The target is Peptidase E from Flavihumibacter, or possibly one domain of it. The binding site lies across several beta strands and their neighboring loops, where acidic side chains mix with aromatic and aliphatic ones.

Target sequence: MAAILFKWAFISWLSWLHPFYVGVTEIQHNPAEKTLEISVKLFIDDFERALTDQYKTAVDLSNPKNPKQTEALVFQYIQNNFQLKVNGKPVQLEFVGYEKEREAAWCYIQVTGIAAVQQMELSNTLLYNVLNQQIHLIHMNVGNQRKSGKIMFPDKQFSASF

The starting design is an 82-residue minibinder that meets this site mainly through its fourth and fifth helices.

Starting sequence: DEDEEEIDKILENGDIEKLIDFLEEKADDPDEELIEEVRKFLEDYKKNPKGRLEVFKLKMRLIRNGVSPKIVFKVFSRFKKR

Folding the sequences together gives this model.
Amino acid sequence: MAAILFKWAFISWLSWLHPFYVGVTEIQHNPAEKTLEISVKLFIDDFERALTDQYKTAVDLSNPKNPKQTEALVFQYIQNNFQLKVNGKPVQLEFVGYEKEREAAWCYIQVTGIAAVQQMELSNTLLYNVLNQQIHLIHMNVGNQRKSGKIMFPDKQFSASF
Amino acid sequence: DEDEEEIDKILENGDIEKLIDFLEEKADDPDEELIEEVRKFLEDYKKNPKGRLEVFKLKMRLIRNGVSPKIVFKVFSRFKKR
Repeated sequence: MAAILFKWAFISWLSWLHPFYVGVTEIQHNPAEKTLEISVKLFIDDFERALTDQYKTAVDLSNPKNPKQTEALVFQYIQNNFQLKVNGKPVQLEFVGYEKEREAAWCYIQVTGIAAVQQMELSNTLLYNVLNQQIHLIHMNVGNQRKSGKIMFPDKQFSASF
Repeated sequence: DEDEEEIDKILENGDIEKLIDFLEEKADDPDEELIEEVRKFLEDYKKNPKGRLEVFKLKMRLIRNGVSPKIVFKVFSRFKKR
């Protein structure tokens, strides 16, 4: 009886542990084009909640009523919660667009005028307005070097040198 | 490196089937739909140029499926229309 009750109590405690919500950020330097090619994966339901909370309007990323307005809100949200420095200087993000893939939204971002990368610093607070369990896996790729980090709420920064 | 030299030879020959086979071989977990979309892009890029988002997502999908970024960037640079 006690061993059985302990097993069920332990199982009940595990069901109260919400799965970690993991976003993935890939940053690829393209030296031939002098760009950074960036993708950001976020769970689409969490992203819709974050956009709705921030802008006080319902946001549907799968079937937007106004696709241009939705894209503008997505980019504005990214600009507010995703800042990148290259070689000590802030860079201007250019939004390419987003797509839905299964349960995720993939956001695509480009930075131009990046001939060489000695150091990158990322501040990433995406989804923090609605999720205190958010984790961001960050992958920075320059030449043949791949450097990875993890940003967990409430932390926001990851830096790497190349 | 060996892969860059091989891809250069394939690109010089313009053999799309060899190029697709090479990309599929280098992917860690090839998605059949992704490979078919890349094939359609490569066959059709002059007649039906893809928009910026469509090209960008193919590049990034290949990279996250394990294809070397150098290879991906070479391929899409050679098939760039605009």

All structures and binding effects here are computed, not measured, and may be mistaken. Each round mutates the parent, the best design so far, and is compared with it.

Q: Is R61A with R64W an upgrade?

A: No, it is predicted to be a large downgrade. In the parent's fourth helix, Arg61 forms a salt bridge with the target's Glu99, while Arg64 pairs with Glu99 and Glu101, rests on Trp106 and hydrogen bonds to Tyr108. Ala61 makes no lasting contact, and Trp64 lies against the target's Val24 and Trp106. Removing both positive charges from an acidic patch probably explains the loss.

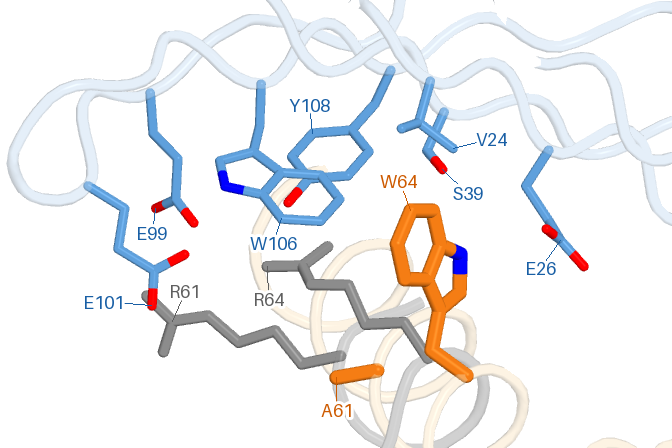
R61A and R64W near the target's Glu99, Glu101 and Trp106, with old side chains in gray, new ones in orange and target residues in blue. Only one of the repeated predictions is pictured each time, with dashes for its possible hydrogen bonds; the text goes by what most predictions agree on, which may be fewer bonds.

Q: How would you describe the impact of K57D with F73Y on binding?

A: Strongly negative, the prediction suggests. Lys57 in helix 4 pairs with the target's Glu99 and leans on Tyr108, while Phe73 in helix 5 covers Gln28, Asn30 and Glu37. The mutant cannot be placed reliably on the target. An aspartate may repel Glu99, but the tyrosine could also contribute.

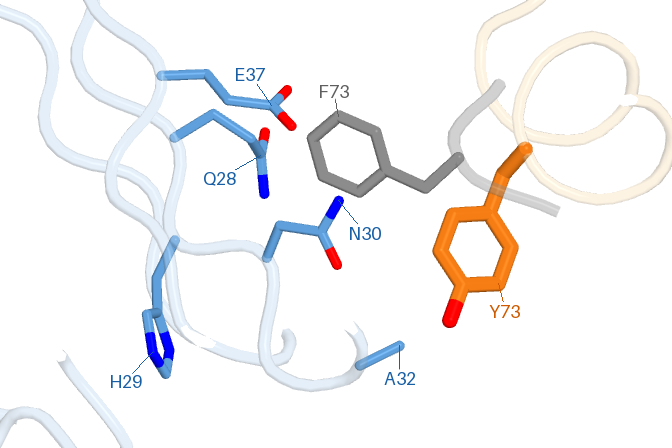
F73Y beside the target's Gln28, Asn30 and Glu37.

Q: I'm tempted to drop R61L with I63W from the panel. Would that mean missing a better binder?

A: No, drop it; predicted binding declines sharply. Leucine cannot reproduce Arg61's salt bridge to the target's Glu99, and tryptophan adds bulk where Ile63 only grazes Gln28. No dependable binding arrangement emerges, so either mutation could be responsible.

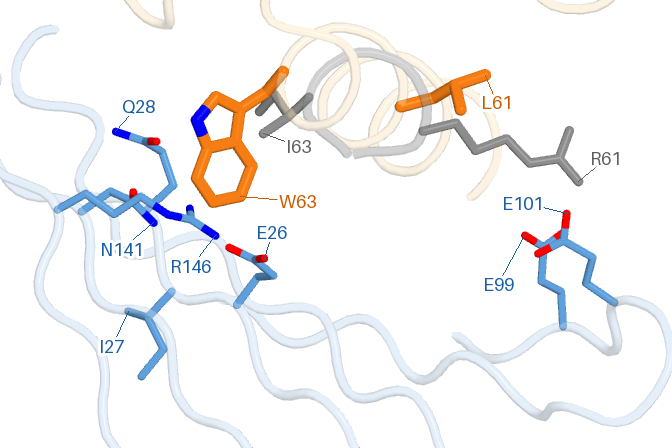
R61L and I63W with the target's Glu26, Gln28, Glu99 and Glu101.

Q: Is K59V with R64W an upgrade?

A: No, a predicted downgrade. Lys59 in helix 4 forms a salt bridge with the target's Glu37, whereas Val59 finds no stable partner. Trp64 trades the arginine's polar bonds for packing against the target's Val24, Glu26 and Lys41, staying on Trp106. The binder's Met60 gains contact with Ile38 and Ser39, and its Arg61 reaches Glu101, but these gains apparently fall short.

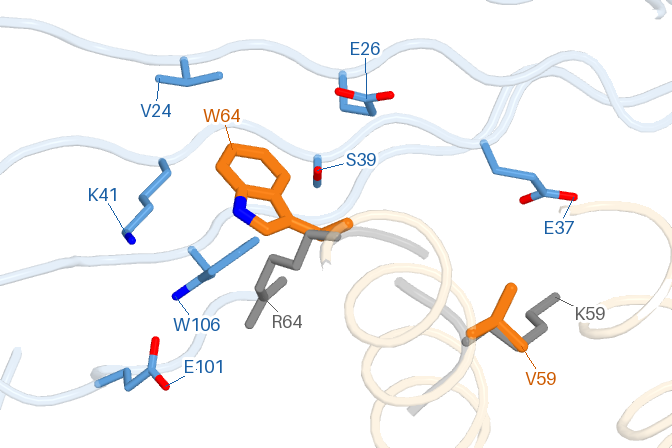
K59V and R64W among the target's Val24, Glu26, Glu37, Lys41 and Trp106.

Q: How would you describe the impact of R64E on binding?

A: Negative, by the prediction. Glu64 still touches the target's Trp106 but loses the bonds to Glu99, Glu101 and Tyr108. The binder's Arg61 picks up Glu101, and Met60 settles against Glu26 and Ile38. Even so, a negative charge seems poorly suited to this acidic neighborhood.

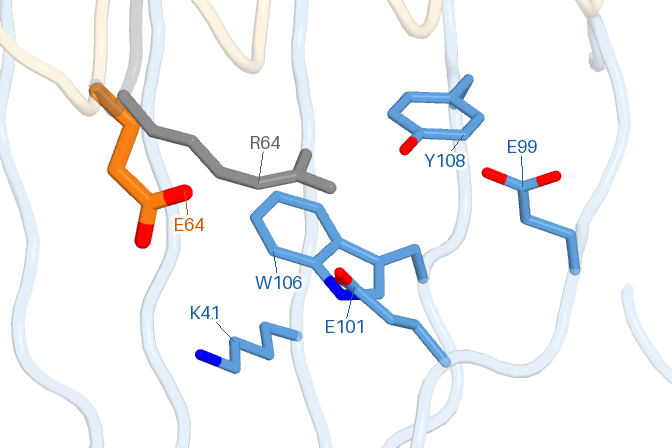
R64E near the target's Glu99, Glu101, Trp106 and Tyr108.

Q: I'm tempted to drop M60Q with R64W. Would that mean missing a better binder?

A: Yes, keep it; it is predicted to bind better. Met60 in helix 4 rests on the target's Glu37 and Tyr108. Gln60 keeps Tyr108, and its amide hydrogen bonds to Gln28 and Ser39. Trp64 spreads over the target's Val24, Glu26, Lys41 and Trp106 and also bonds to Ser39. The binder's Arg61 takes over Arg64's former contacts with Glu101, Trp106 and Tyr108, although Arg52 loses a hydrogen bond to Gln110.

Tryptophan may succeed here because Arg61 and Lys59 remain, whereas each earlier R64W design lacked one of them. Neither mutation is tested alone, so they share the credit, and both enter the new parent.

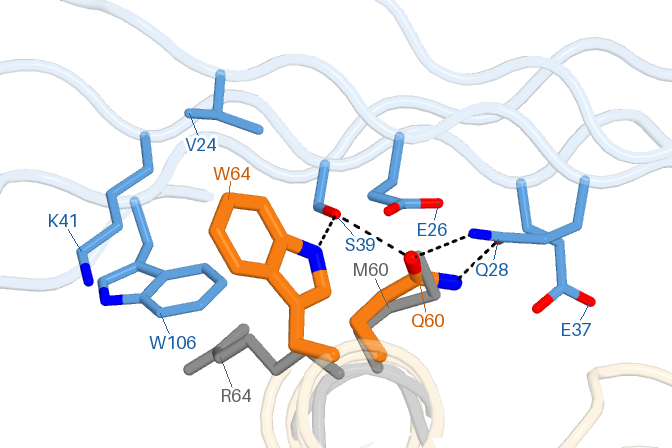
M60Q and R64W with the target's Glu26, Gln28, Ser39 and Trp106.

Q: Is F56M an upgrade?

A: Yes, a predicted upgrade. Phe56 in helix 4 sits against the target's Glu37, Val96 and Tyr108, and Met56 touches the same residues. The contacts alone do not explain the gain, though a flexible nonpolar chain may fit more comfortably than a rigid ring. The parent now carries F56M too.

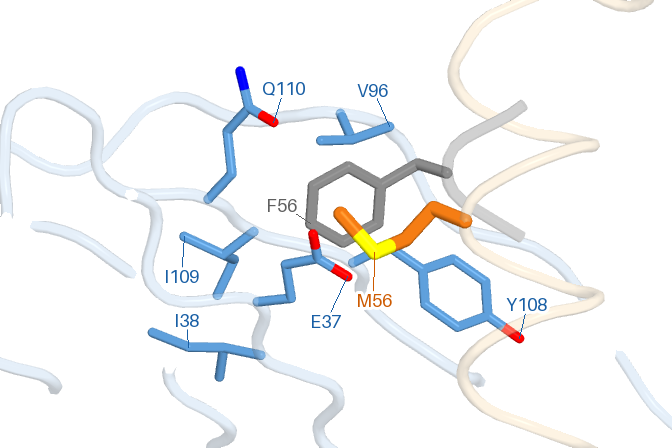
F56M beside the target's Glu37, Val96 and Tyr108.

Q: How would you describe the impact of F73N with S77N on binding?

A: Negligible, most likely, going by the prediction. Phe73 covers the target's Gln28, His29 and Asn30, while Asn73 bonds to Gln28 and stays against Asn30. Also in helix 5, Ser77 has no regular partner, and Asn77 only brushes Asn30, Ala32 and Glu33.

Elsewhere, the binder's Gln60 switches from Gln28 to the backbone of Glu37, Arg52 trades Glu94 for Gln110, and Ile63 meets Glu26. These exchanges seem to balance, and the parent stays.

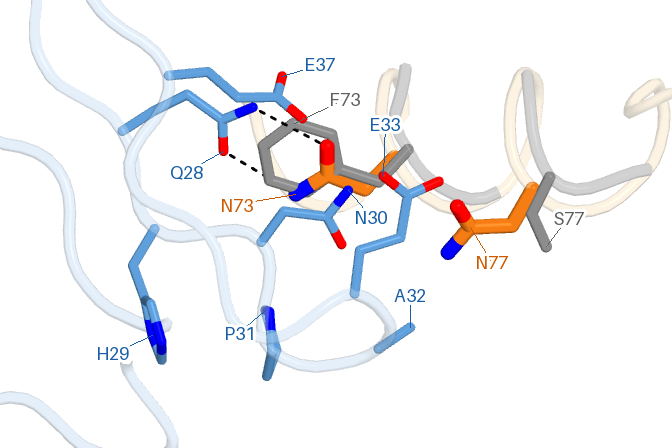
F73N and S77N near the target's Gln28, His29, Asn30 and Glu33.

Q: I'm tempted to drop D29E with R61A. Would that mean missing a better binder?

A: No, drop it; modelled binding falls steeply. The binder's loop position 29 has no persistent target contact with either side chain. Ala61, however, gives up the arginine's salt bridges to the target's Glu99 and Glu101, its packing on Trp106 and its hydrogen bond to Tyr108. That is the likelier cause, though the mutations are not separated.

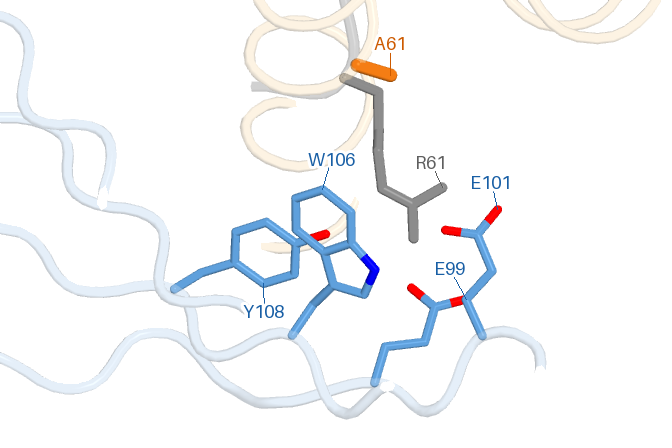
R61A with the target's Glu99, Glu101, Trp106 and Tyr108.

Q: Is M56E an upgrade?

A: No, a large downgrade in predicted binding. Glu56 keeps contact with the target's Tyr108 and gains a hydrogen bond to Gln110, but it leaves Val96 and brings a negative charge close to Glu37. Repulsion and lost nonpolar packing probably outweigh the new bond.

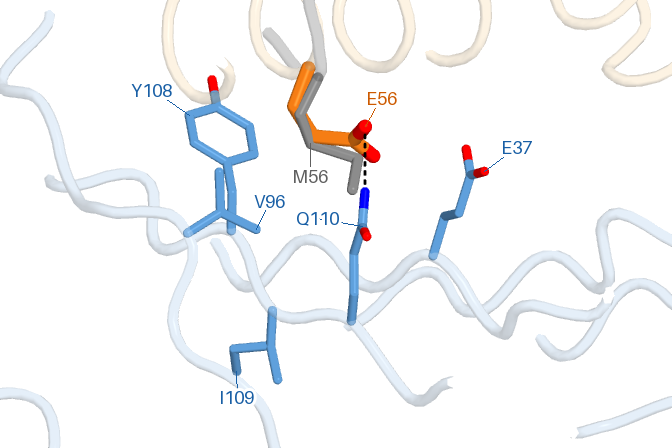
M56E near the target's Glu37, Val96, Tyr108 and Gln110.

Q: How would you describe the impact of R61Y on binding?

A: Strongly negative, as modelled. Tyr61 still lies on the target's Trp106 and hydrogen bonds to Glu99 and Glu101, and the binder's Ile63 gains contact with Glu26. But the salt bridges and the bond to Tyr108 are gone. Reaching the glutamates appears insufficient without a positive charge.

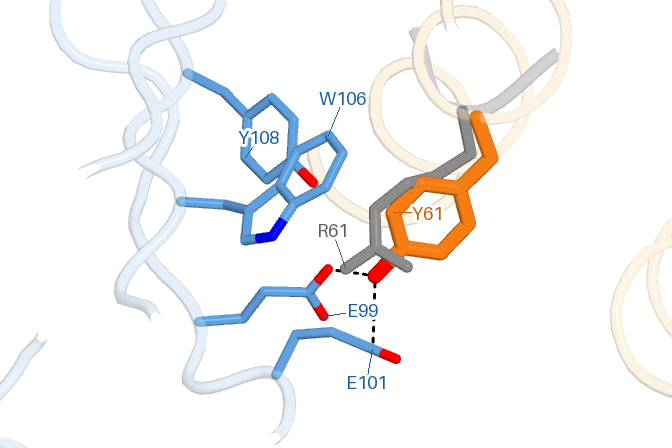
R61Y beside the target's Glu99, Glu101, Trp106 and Tyr108.

Q: I'm tempted to drop Q60F with S77N. Would that mean missing a better binder?

A: No, it is expected to bind about the same. Phe60 loses the glutamine's hydrogen bonds to the target's Gln28 and Ser39 but lies broadly across Glu26, Glu37, Ile38, Ser39 and Tyr108. Asn77 adds a bond to Asn30. The binder's Ile63 shifts from Gln28 to Glu26, Pro69 leaves Gln28, and Arg61 loses its Tyr108 bond while pressing against Glu101. Wider packing may offset the lost bonds. The parent is unchanged.

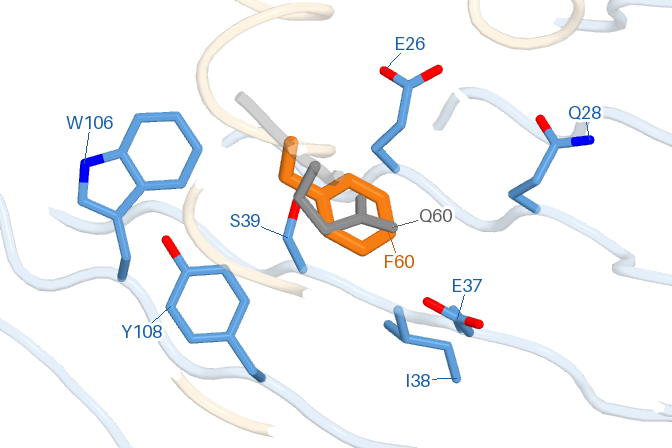
Q60F among the target's Glu26, Gln28, Glu37, Ile38, Ser39 and Tyr108.

Q: Is S77N alone an upgrade?

A: No, more of a sidegrade in the prediction. Ser77 makes no consistent contact, and Asn77 only skims the target's Glu33. This suggests that the mutations at binder positions 73 and 60, earlier paired with S77N, are also roughly neutral. S77N is not carried forward.

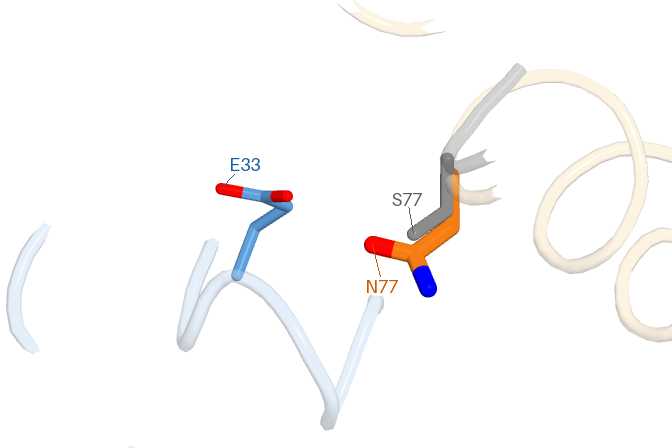
S77N near the target's Glu33.

Q: How would you describe the impact of K59S with K80V on binding?

A: Negative, the model suggests. Lys59 pairs with the target's Glu37, which the short Ser59 hardly reaches. Lys80, in the binder's tail, pairs with Glu33, whereas Val80 merely rests against it. Losing charge pairing is a plausible cause, but each lysine's share is unknown.

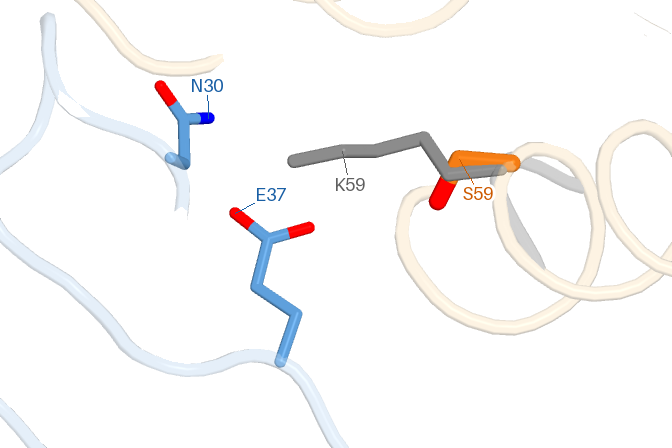
K59S beside the target's Asn30 and Glu37.

Q: I'm tempted to drop K59F. Would that mean missing a better binder?

A: No, drop it; computed binding is far poorer. Phenylalanine cannot supply Lys59's salt bridge to the target's Glu37, and the mutant has no trustworthy placement. Bulk may add to the problem, but the earlier declines with valine and serine, each alongside another mutation, also fit a need for positive charge.

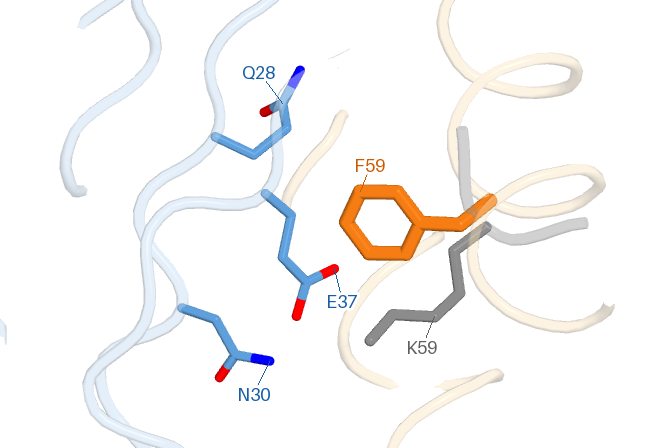
K59F with the target's Gln28, Asn30 and Glu37.

Q: Is R61A with K70S an upgrade?

A: No, a predicted downgrade. Ala61 again abandons the target's Glu99, Glu101, Trp106 and Tyr108. Lys70 in helix 5 rests on the target's Gly143 and hydrogen bonds to Asn144, while Ser70 scarcely touches Asn144. Both losses may matter, though the contacts do not explain why the decline is milder than with D29E and R61A.

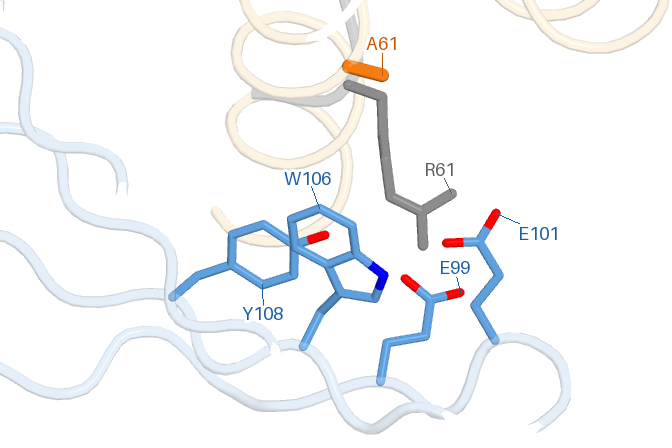
R61A near the target's Glu99, Glu101, Trp106 and Tyr108.

The best design overall carries F56M, M60Q and R64W. It is predicted to bind far better than the start, with a confidently modelled interface.

Final sequence: DEDEEEIDKILENGDIEKLIDFLEEKADDPDEELIEEVRKFLEDYKKNPKGRLEVMKLKQRLIWNGVSPKIVFKVFSRFKKR

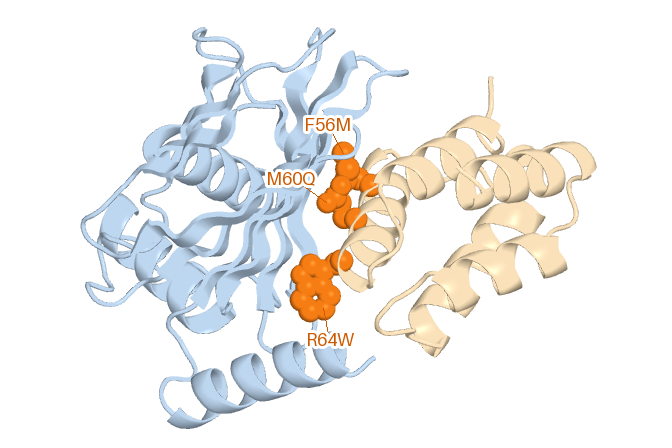
The whole final complex, with the target in pale blue, the binder in pale orange and side chains that differ from the start as orange spheres.

The predictions favor a binder whose fourth helix combines positive charges with well-fitted packing. The clearest preferences are for Arg61 facing the target's Glu99 and Glu101, and Lys59 facing Glu37. The binder's Lys57, Arg52 and Lys80 also pair with Glu99, Glu94 and Glu33, respectively, though their individual value is untested.

Over the target's Val96 and Tyr108, binder position 56 favors a nonpolar side chain, methionine above phenylalanine, alongside Leu53. Trp64 against the target's Glu26 and Trp106 is favored together with Gln60, which bonds to Gln28 and Ser39, although phenylalanine at 60 seems comparable. Binder positions 73 and 77 appear to tolerate asparagine.

The predictions argue against acidic side chains at binder positions 56 and 64, and possibly 57, and against trading the charge at 59 or 61 for a neutral side chain, even one that still touches the target.